Biochemist: The target is the ribosomal silencing factor RsfS from Deferribacterales, with this sequence: MAEDTLLKDIVQFLDDKKAEHIEIYKIAEKSSLADYLVIATANSNTHANSLADFILHELKGKKIEPQGLDGYRVSKWICIDFGYILLNIMCEDERNYYNLESIWGGCTKIDASQFIEAPQKQN

The starting design is a 93-residue minibinder: NSLRKKLSEISLDEDDPEALELAEKIIDLFDEYEESDDDDEDTEELYEELVDAAEEFLEAGGLPYPRLDRLQGWLLLEQIYLRIKKGMEKKKQ

Here is the predicted structure of the unmutated complex.
């Protein structure tokens, strides 16, 4: 359905700005919080906030606003609610500690590489 | 040291009746949340009760309850609930 477009954009934006270990879990069958859980690793607080800024800016240009934004500029774990997609940008230690992907055992993992196009350098 | 591993170290049996009681309360509150879907006032009160119970549950295991906003908090609560459900399933034998 239409979910692929927003999911693709988010994953591409994460990759464009060098987020690491981008993983996607389909959680609709086991959670009412969202249809997809997207988790990506940032190398620092500054990097995490920069990823959030970029994604929010790009999606605002497409008239997509978040329904919620937690941890922005105050945490090593930023959580952005885009409705059916729950985006988590986490520094490595926080990601390893909380291990969000284990919350719903047996959830289907979607290969993020299918949403990532080769890097485009126009300059 | 993942949160899941630390949660698994919290006793869910008669040797720690306070932790067991809190675990059962969290299950009851979470099940009520799953049945409540459209009323923001009910959800807000349930969230606050869950956070209170979860904070006490983590304290029983020597774990701090982190300062989290609402979305992060629900994700943490889901993980605590998952651990408790697993532990309580063994007890139902």
């Amino acid at each position: 359905m239409a979910e692929d477009t927003l999911l693709k954009d988010i994953v591409q934006f994460l990759d464009d700005k060098k987020a690491e270990h981008i993983e996607i879990y389909k959680i609709a069958e086991k959670s009412s919080l969202a249809d997809y859980l997207v988790i990506a690793t940032a190398n620092s607080n500054t990097h995490a906030n920069s990823l959030a800024d970029f994604i929010l800016h790009e999606l605002k240009g497409k008239k997509i606003e978040p329904q919620g934004l937690d941890g922005y500029r105050v945490s090593k774990w930023i959580c952005i609610d885009f409705g059916y997609i729950l985006l988590n940008i986490m520094c490595e230690d926080e990601r390893n500690y909380y291990n969000l992907e284990s919350i719903w055992g047996g959830c289907t993992k979607i290969d993020a590489s299918q949403f990532i196009e080769a890097p485009q350098k126009q300059n | 040291n993942s949160l899941r591993k630390k949660l698994s170290e919290i006793s869910l049996d008669e040797d720690d009746p306070e932790a067991l009681e809190l675990a059962e309360k969290i299950i009851d509150l979470f099940d009520e949340y799953e049945e409540s879907d459209d009323d923001d006032e009910d959800t807000e009160e349930l969230y606050e009760e869950l956070v209170d119970a979860a904070e006490e549950f983590l304290e029983a295991g020597g774990l701090p309850y982190p300062r989290l906003d609402r979305l992060q908090g629900w994700l943490l609560l889901e993980q605590i609930y998952l651990r408790i459900k697993k532990g309580m399933e063994k007890k139902k034998q």

Where does it sit?

Structural biologist: Mainly through its fourth helix, it covers target strands bearing Asp70, Trp77 and Leu86, and a helical stretch from Tyr97 to Trp104. All structures and effects on binding here are computed, not measured.

Biochemist: Imagine the binder with just L82I. How does its affinity compare?

Structural biologist: It is predicted to be comparable. Leucine and isoleucine at this helix 4 position both rest against target Ile103, and binder Glu78 adds contact with target Leu33. The start remains our reference, the best design so far.

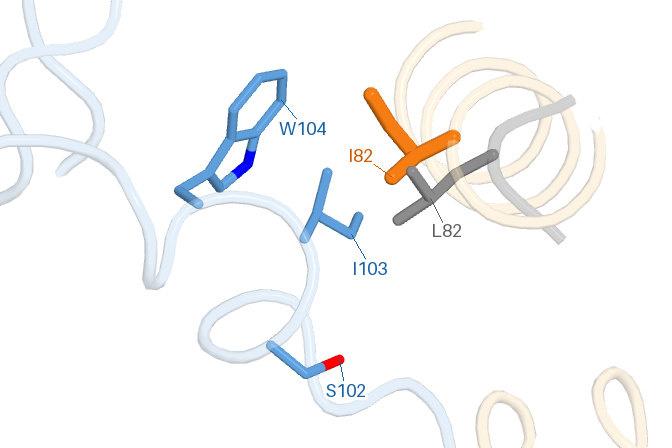
L82I near target Ile103 and Trp104, with the old side chain gray, the new one orange and target residues blue. In every panel, a dashed line is a polar contact in that particular model; a bond that most other predictions lack is treated as absent in the text.

Biochemist: Does L75Y do anything to binding?

Structural biologist: Yes, it weakens predicted binding. Leu75, on helix 4, nestles among target Trp77, Leu86, Leu100, Ile103 and Trp104. The mutant has no reliable placement, perhaps because tyrosine is too bulky for that hydrophobic pocket.

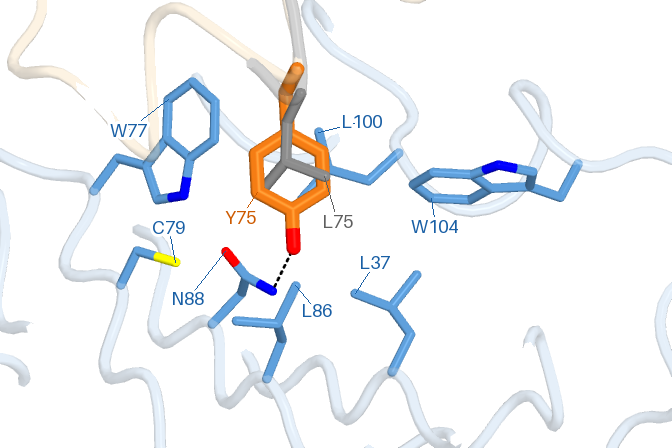
L75Y among target Trp77, Leu86, Leu100 and Trp104.

Biochemist: Does L71F loosen or tighten the grip?

Structural biologist: It loosens the modelled grip. Leu71, early in helix 4, lies against target Gly68, Asp70, Cys79 and Asp81. With phenylalanine the docking becomes uncertain, suggesting that a rigid ring fits these strands poorly.

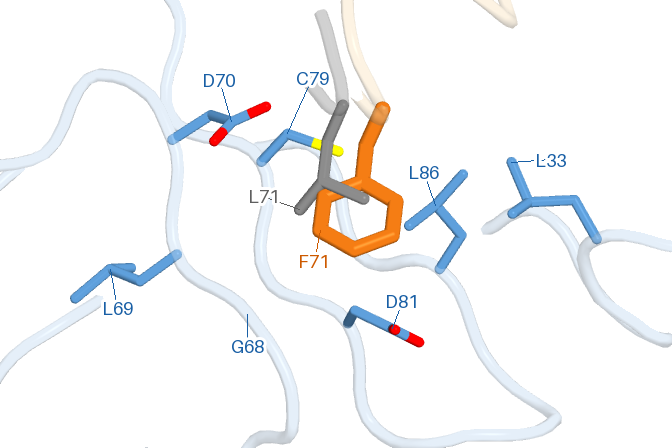
L71F beside target Gly68, Asp70, Cys79 and Asp81.

Biochemist: Does the Q79I mutant bind less well than the reference?

Structural biologist: No, just as well, by prediction. On helix 4, Gln79 hydrogen-bonds to the backbone of target Tyr98 and touches Ile103. Isoleucine loses the bond but contacts target Tyr98, Leu100 and Ile103, apparently an even trade. We keep glutamine.

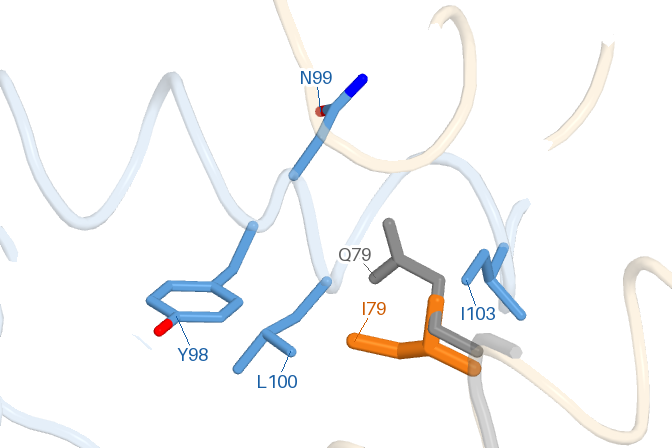
Q79I near target Tyr98, Leu100 and Ile103.

Biochemist: Suppose the only difference is R4W. What happens to affinity?

Structural biologist: Computed affinity is roughly unchanged, so the reference stands. Arg4 in helix 1 grazes target Ser102, while tryptophan leans on Ile103. Other gains and losses may cancel: binder Glu78 gains a hydrogen bond to target Ser31, for instance, but binder Leu75 leaves target Trp104.

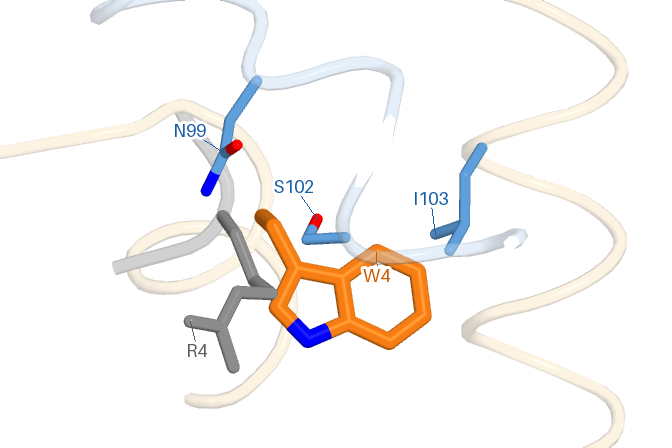
R4W near target Asn99, Ser102 and Ile103.

Biochemist: Does L71R affect binding at all?

Structural biologist: Not really; it is predicted to be neutral and isn't kept. Arginine preserves the backbone hydrogen bond to target Asp70 but gives up packing on Gly68 and Cys79. A salt bridge to target Asp81 and a hydrogen bond to Gln67's backbone may compensate, options phenylalanine lacks.

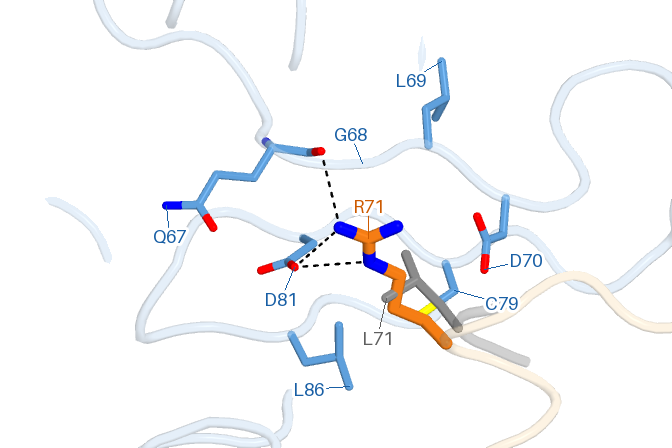
L71R beside target Gln67, Asp70 and Asp81.

Biochemist: Is the hold weaker or stronger with Q79N?

Structural biologist: Weaker in the prediction, with no dependable pose. Asparagine may be too short for glutamine's bond to target Tyr98, yet too polar to pack as isoleucine does.

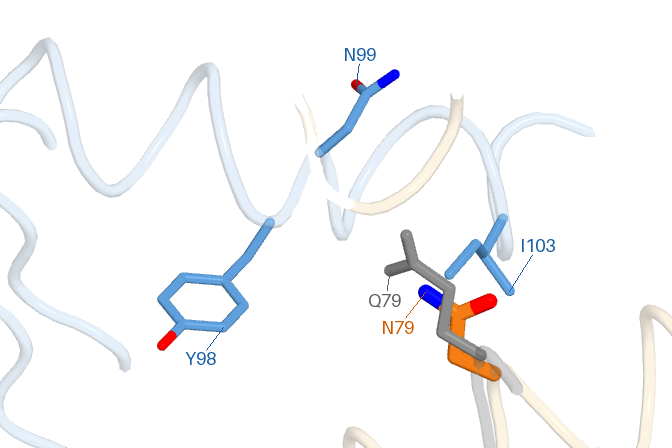
Q79N near target Tyr98, Asn99 and Ile103.

Biochemist: Does D69A bind less well?

Structural biologist: Yes, it is expected to. Binder Asp69, in the loop before helix 4, sits near the like-charged target Asp70 but hydrogen-bonds to the backbone of Gly71. Alanine leaves the placement uncertain, so that bond may outweigh the repulsion.

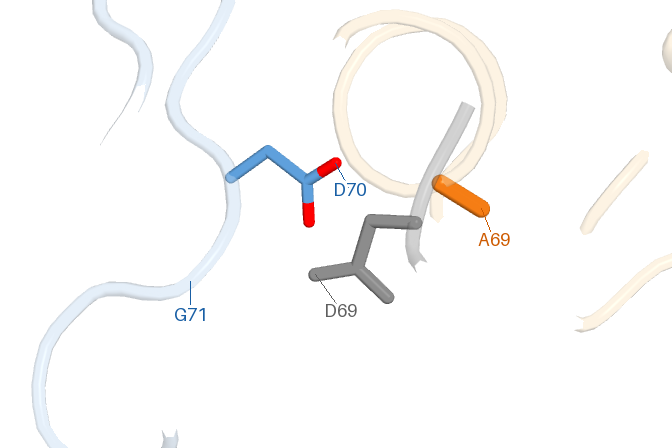
D69A beside target Asp70 and Gly71.

Biochemist: Picture the reference with P64R. How does it compare?

Structural biologist: Predicted affinity is higher, making this the new reference. The loop residue Pro64 has no consistent target contact. Arginine forms a salt bridge with target Glu94, plus packing and a backbone hydrogen bond with Tyr97. Target Asp70 also pairs with binder Arg70 and escapes the nearby charge of binder Asp69, which may help.

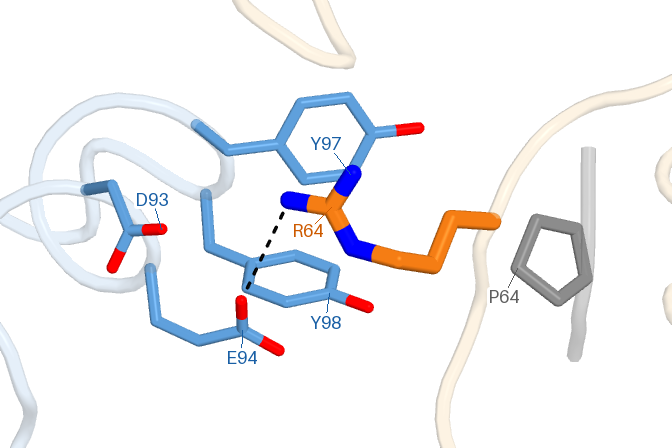
P64R near target Glu94 and Tyr97, with the old binder laid onto the new pose.

Biochemist: Does Q72L make any difference?

Structural biologist: Yes, it greatly weakens computed binding. Gln72 in helix 4 touches target Asp70 and Trp77 and hydrogen-bonds to the latter's backbone. Leucine's side chain cannot make that bond, which may be why no convincing pose emerges.

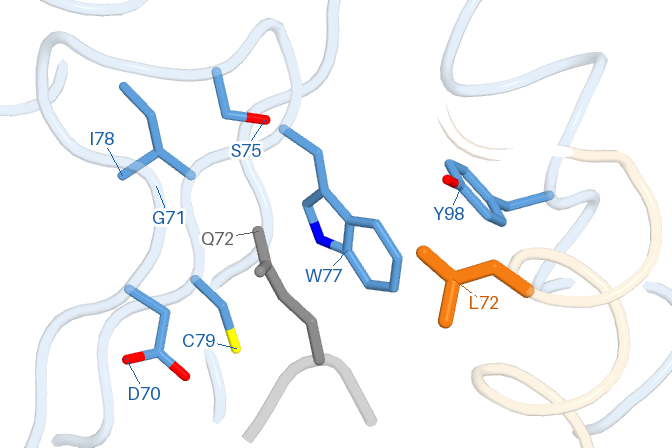
Q72L near target Asp70 and Trp77, with the mutant laid onto the earlier pose.

Biochemist: Does L75T weaken or strengthen the grip?

Structural biologist: It sharply weakens the predicted grip. Leu75 now contacts target Leu37, Leu86 and Leu100, whereas the mutant cannot be placed reliably. With both tyrosine and the small, polar threonine losing, the pocket seems to favor a medium-sized hydrophobic group.

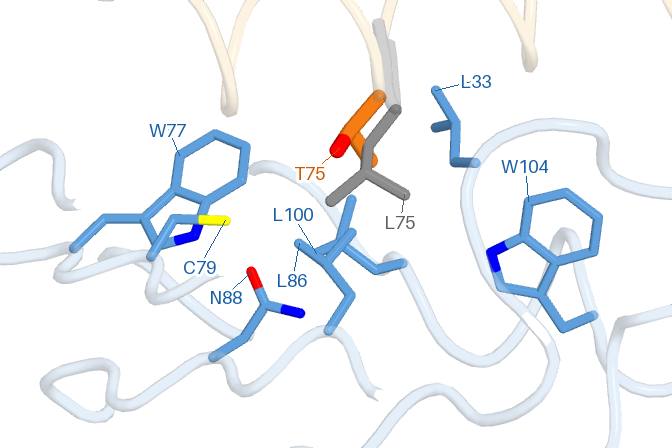
L75T among target Trp77, Leu86, Leu100 and Trp104.

Biochemist: Is R64Q a poorer binder than the reference?

Structural biologist: Yes, far poorer as modelled. Glutamine loses arginine's contacts with target Glu94 and Tyr97, and binder Arg70 loses its salt bridge. Since proline also trails arginine, positive charge or reach probably matters here.

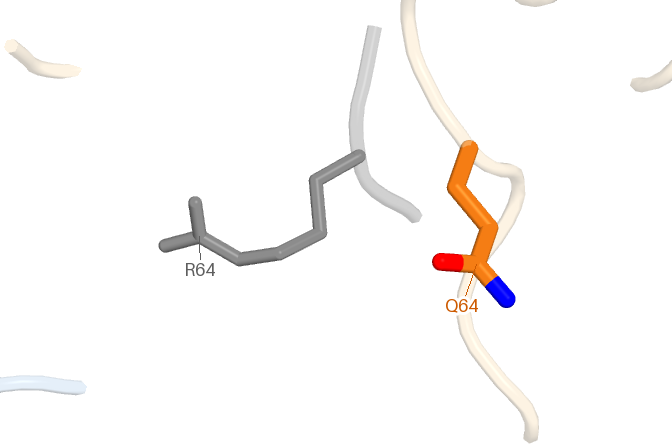
R64Q, with the old binder laid onto the new pose and no target residue close enough to draw.

Biochemist: If only Q79T is introduced, where does affinity go?

Structural biologist: Up, by prediction, and this becomes the reference. Gln79 by now only touches target Ile103. Threonine keeps that contact, adds Leu100 and hydrogen-bonds to Trp104, though binder Leu3 loses its backbone bond to target Tyr97. Threonine may combine isoleucine-like packing with a better-placed polar group than asparagine's, but those mutations belong to an earlier reference.

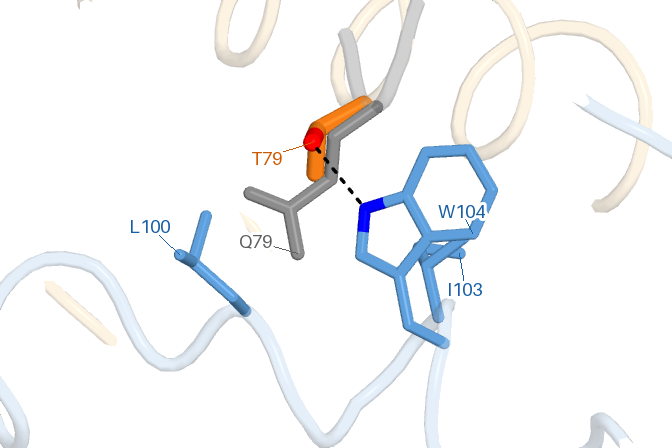
Q79T near target Leu100, Ile103 and Trp104, with the old binder laid onto the new pose.

Biochemist: Does L76V change binding?

Structural biologist: Yes, predicted binding falls steeply. Leu76 on helix 4 rests against target Tyr98, and valine yields no trustworthy pose. Its shorter reach or lower helix propensity could be responsible.

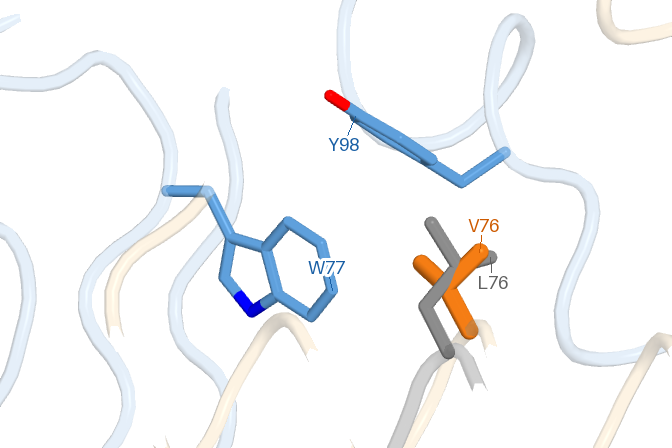
L76V beside target Trp77 and Tyr98.

Biochemist: Which way does L82H move the grip?

Structural biologist: Toward a much weaker computed grip. Leu82 covers target Ile103 and Trp104; with histidine the docking is unsettled. Given the earlier tolerance of isoleucine, this patch seems to prefer aliphatic side chains to a polar ring.

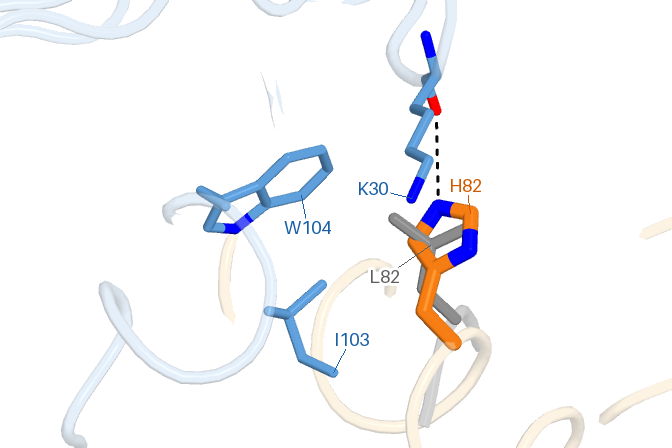
L82H near target Lys30, Ile103 and Trp104.

Biochemist: Does the Y33F mutant bind less well?

Structural biologist: Yes, far less well in the prediction, with no secure placement. Tyr33 in helix 2 has no persistent target contact, so the interface doesn't explain this.

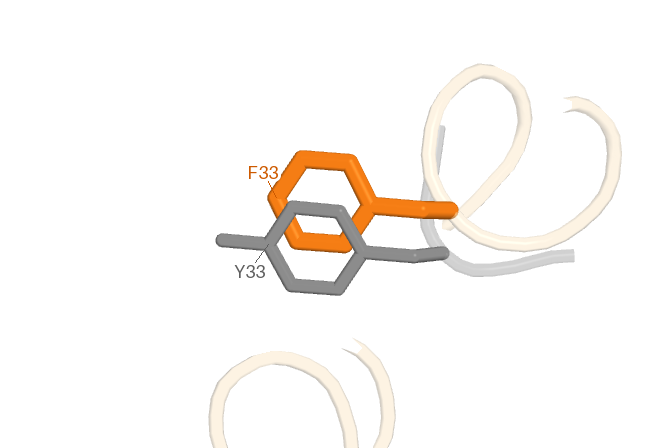
Y33F, with no target residue close enough to draw.

Biochemist: Consider a version differing only by R4M. How does it compare?

Structural biologist: It has higher predicted affinity and becomes the reference. Arg4 makes no stable contact, whereas methionine lies against target Ile103. Binder Ser2 meets target Asn99, and binder Leu3 regains its backbone bond to target Tyr97, although binder Arg64 loses its contacts. Flexible methionine may seat helix 1 better than tryptophan, but their backgrounds differ.

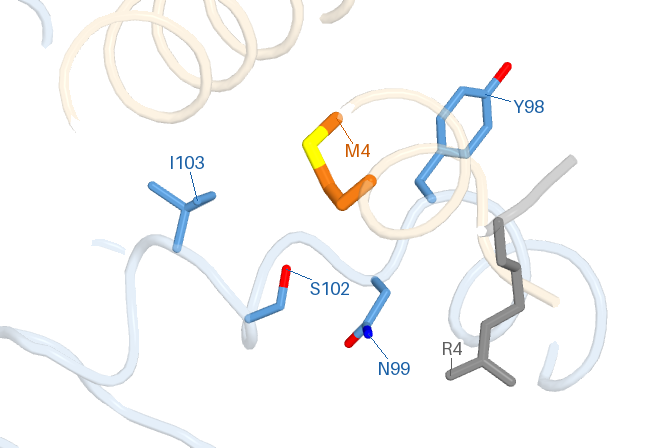
R4M near target Asn99 and Ile103, with the old binder laid onto the new pose.

Biochemist: Does P66M have any effect?

Structural biologist: Yes, modelled binding is much weaker. The loop residue Pro66 sits against target Tyr98, which methionine only brushes, and binder Met4 loses target Ile103. Proline's rigidity may hold this region in place.

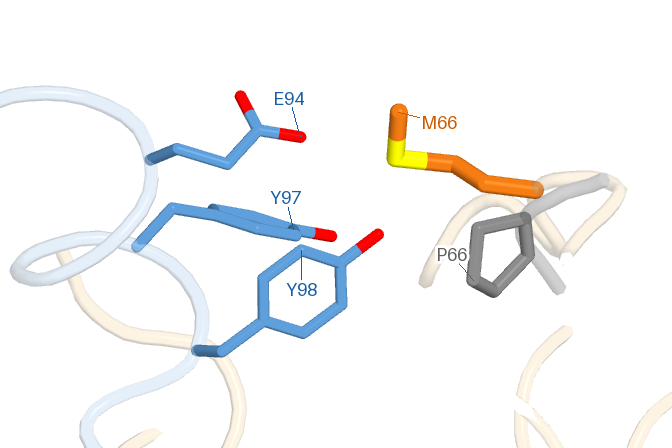
P66M near target Glu94, Tyr97 and Tyr98.

Biochemist: Which design is best overall?

Structural biologist: R4M+P64R+Q79T, predicted to bind far better than the start, with a confidently modelled interface: NSLMKKLSEISLDEDDPEALELAEKIIDLFDEYEESDDDDEDTEELYEELVDAAEEFLEAGGLRYPRLDRLQGWLLLETIYLRIKKGMEKKKQ

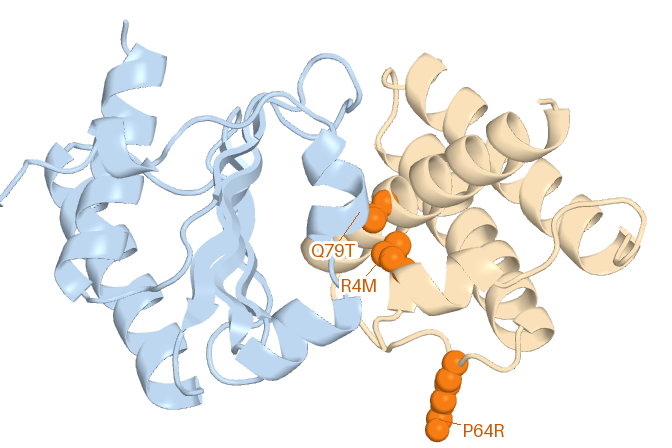
The final complex, with the target pale blue, the binder pale orange and the side chains changed by R4M+P64R+Q79T as orange spheres.

Biochemist: So what does this target want from a binder?

Structural biologist: The predictions favor closely fitted aliphatic side chains on helix 4: Leu75 in the hydrophobic pocket, Leu76 against target Tyr98, and leucine or isoleucine at 82 over target Ile103. Position 71 accepts leucine or arginine. Polar groups are favored where they find partners, as binder Gln72 does with the backbone of target Trp77, and binder Thr79 with target Trp104.

Outside that helix, they favor binder Met4 and Pro66 for packing, and retaining Asp69 and Tyr33. Arginine is preferred at 64, although its contacts don't persist in the final model. They argue against aromatic rings at 71 and 75, shorter side chains at 75 and 76, asparagine at 79, histidine at 82, and trading Gln72's hydrogen bond for a hydrophobic side chain.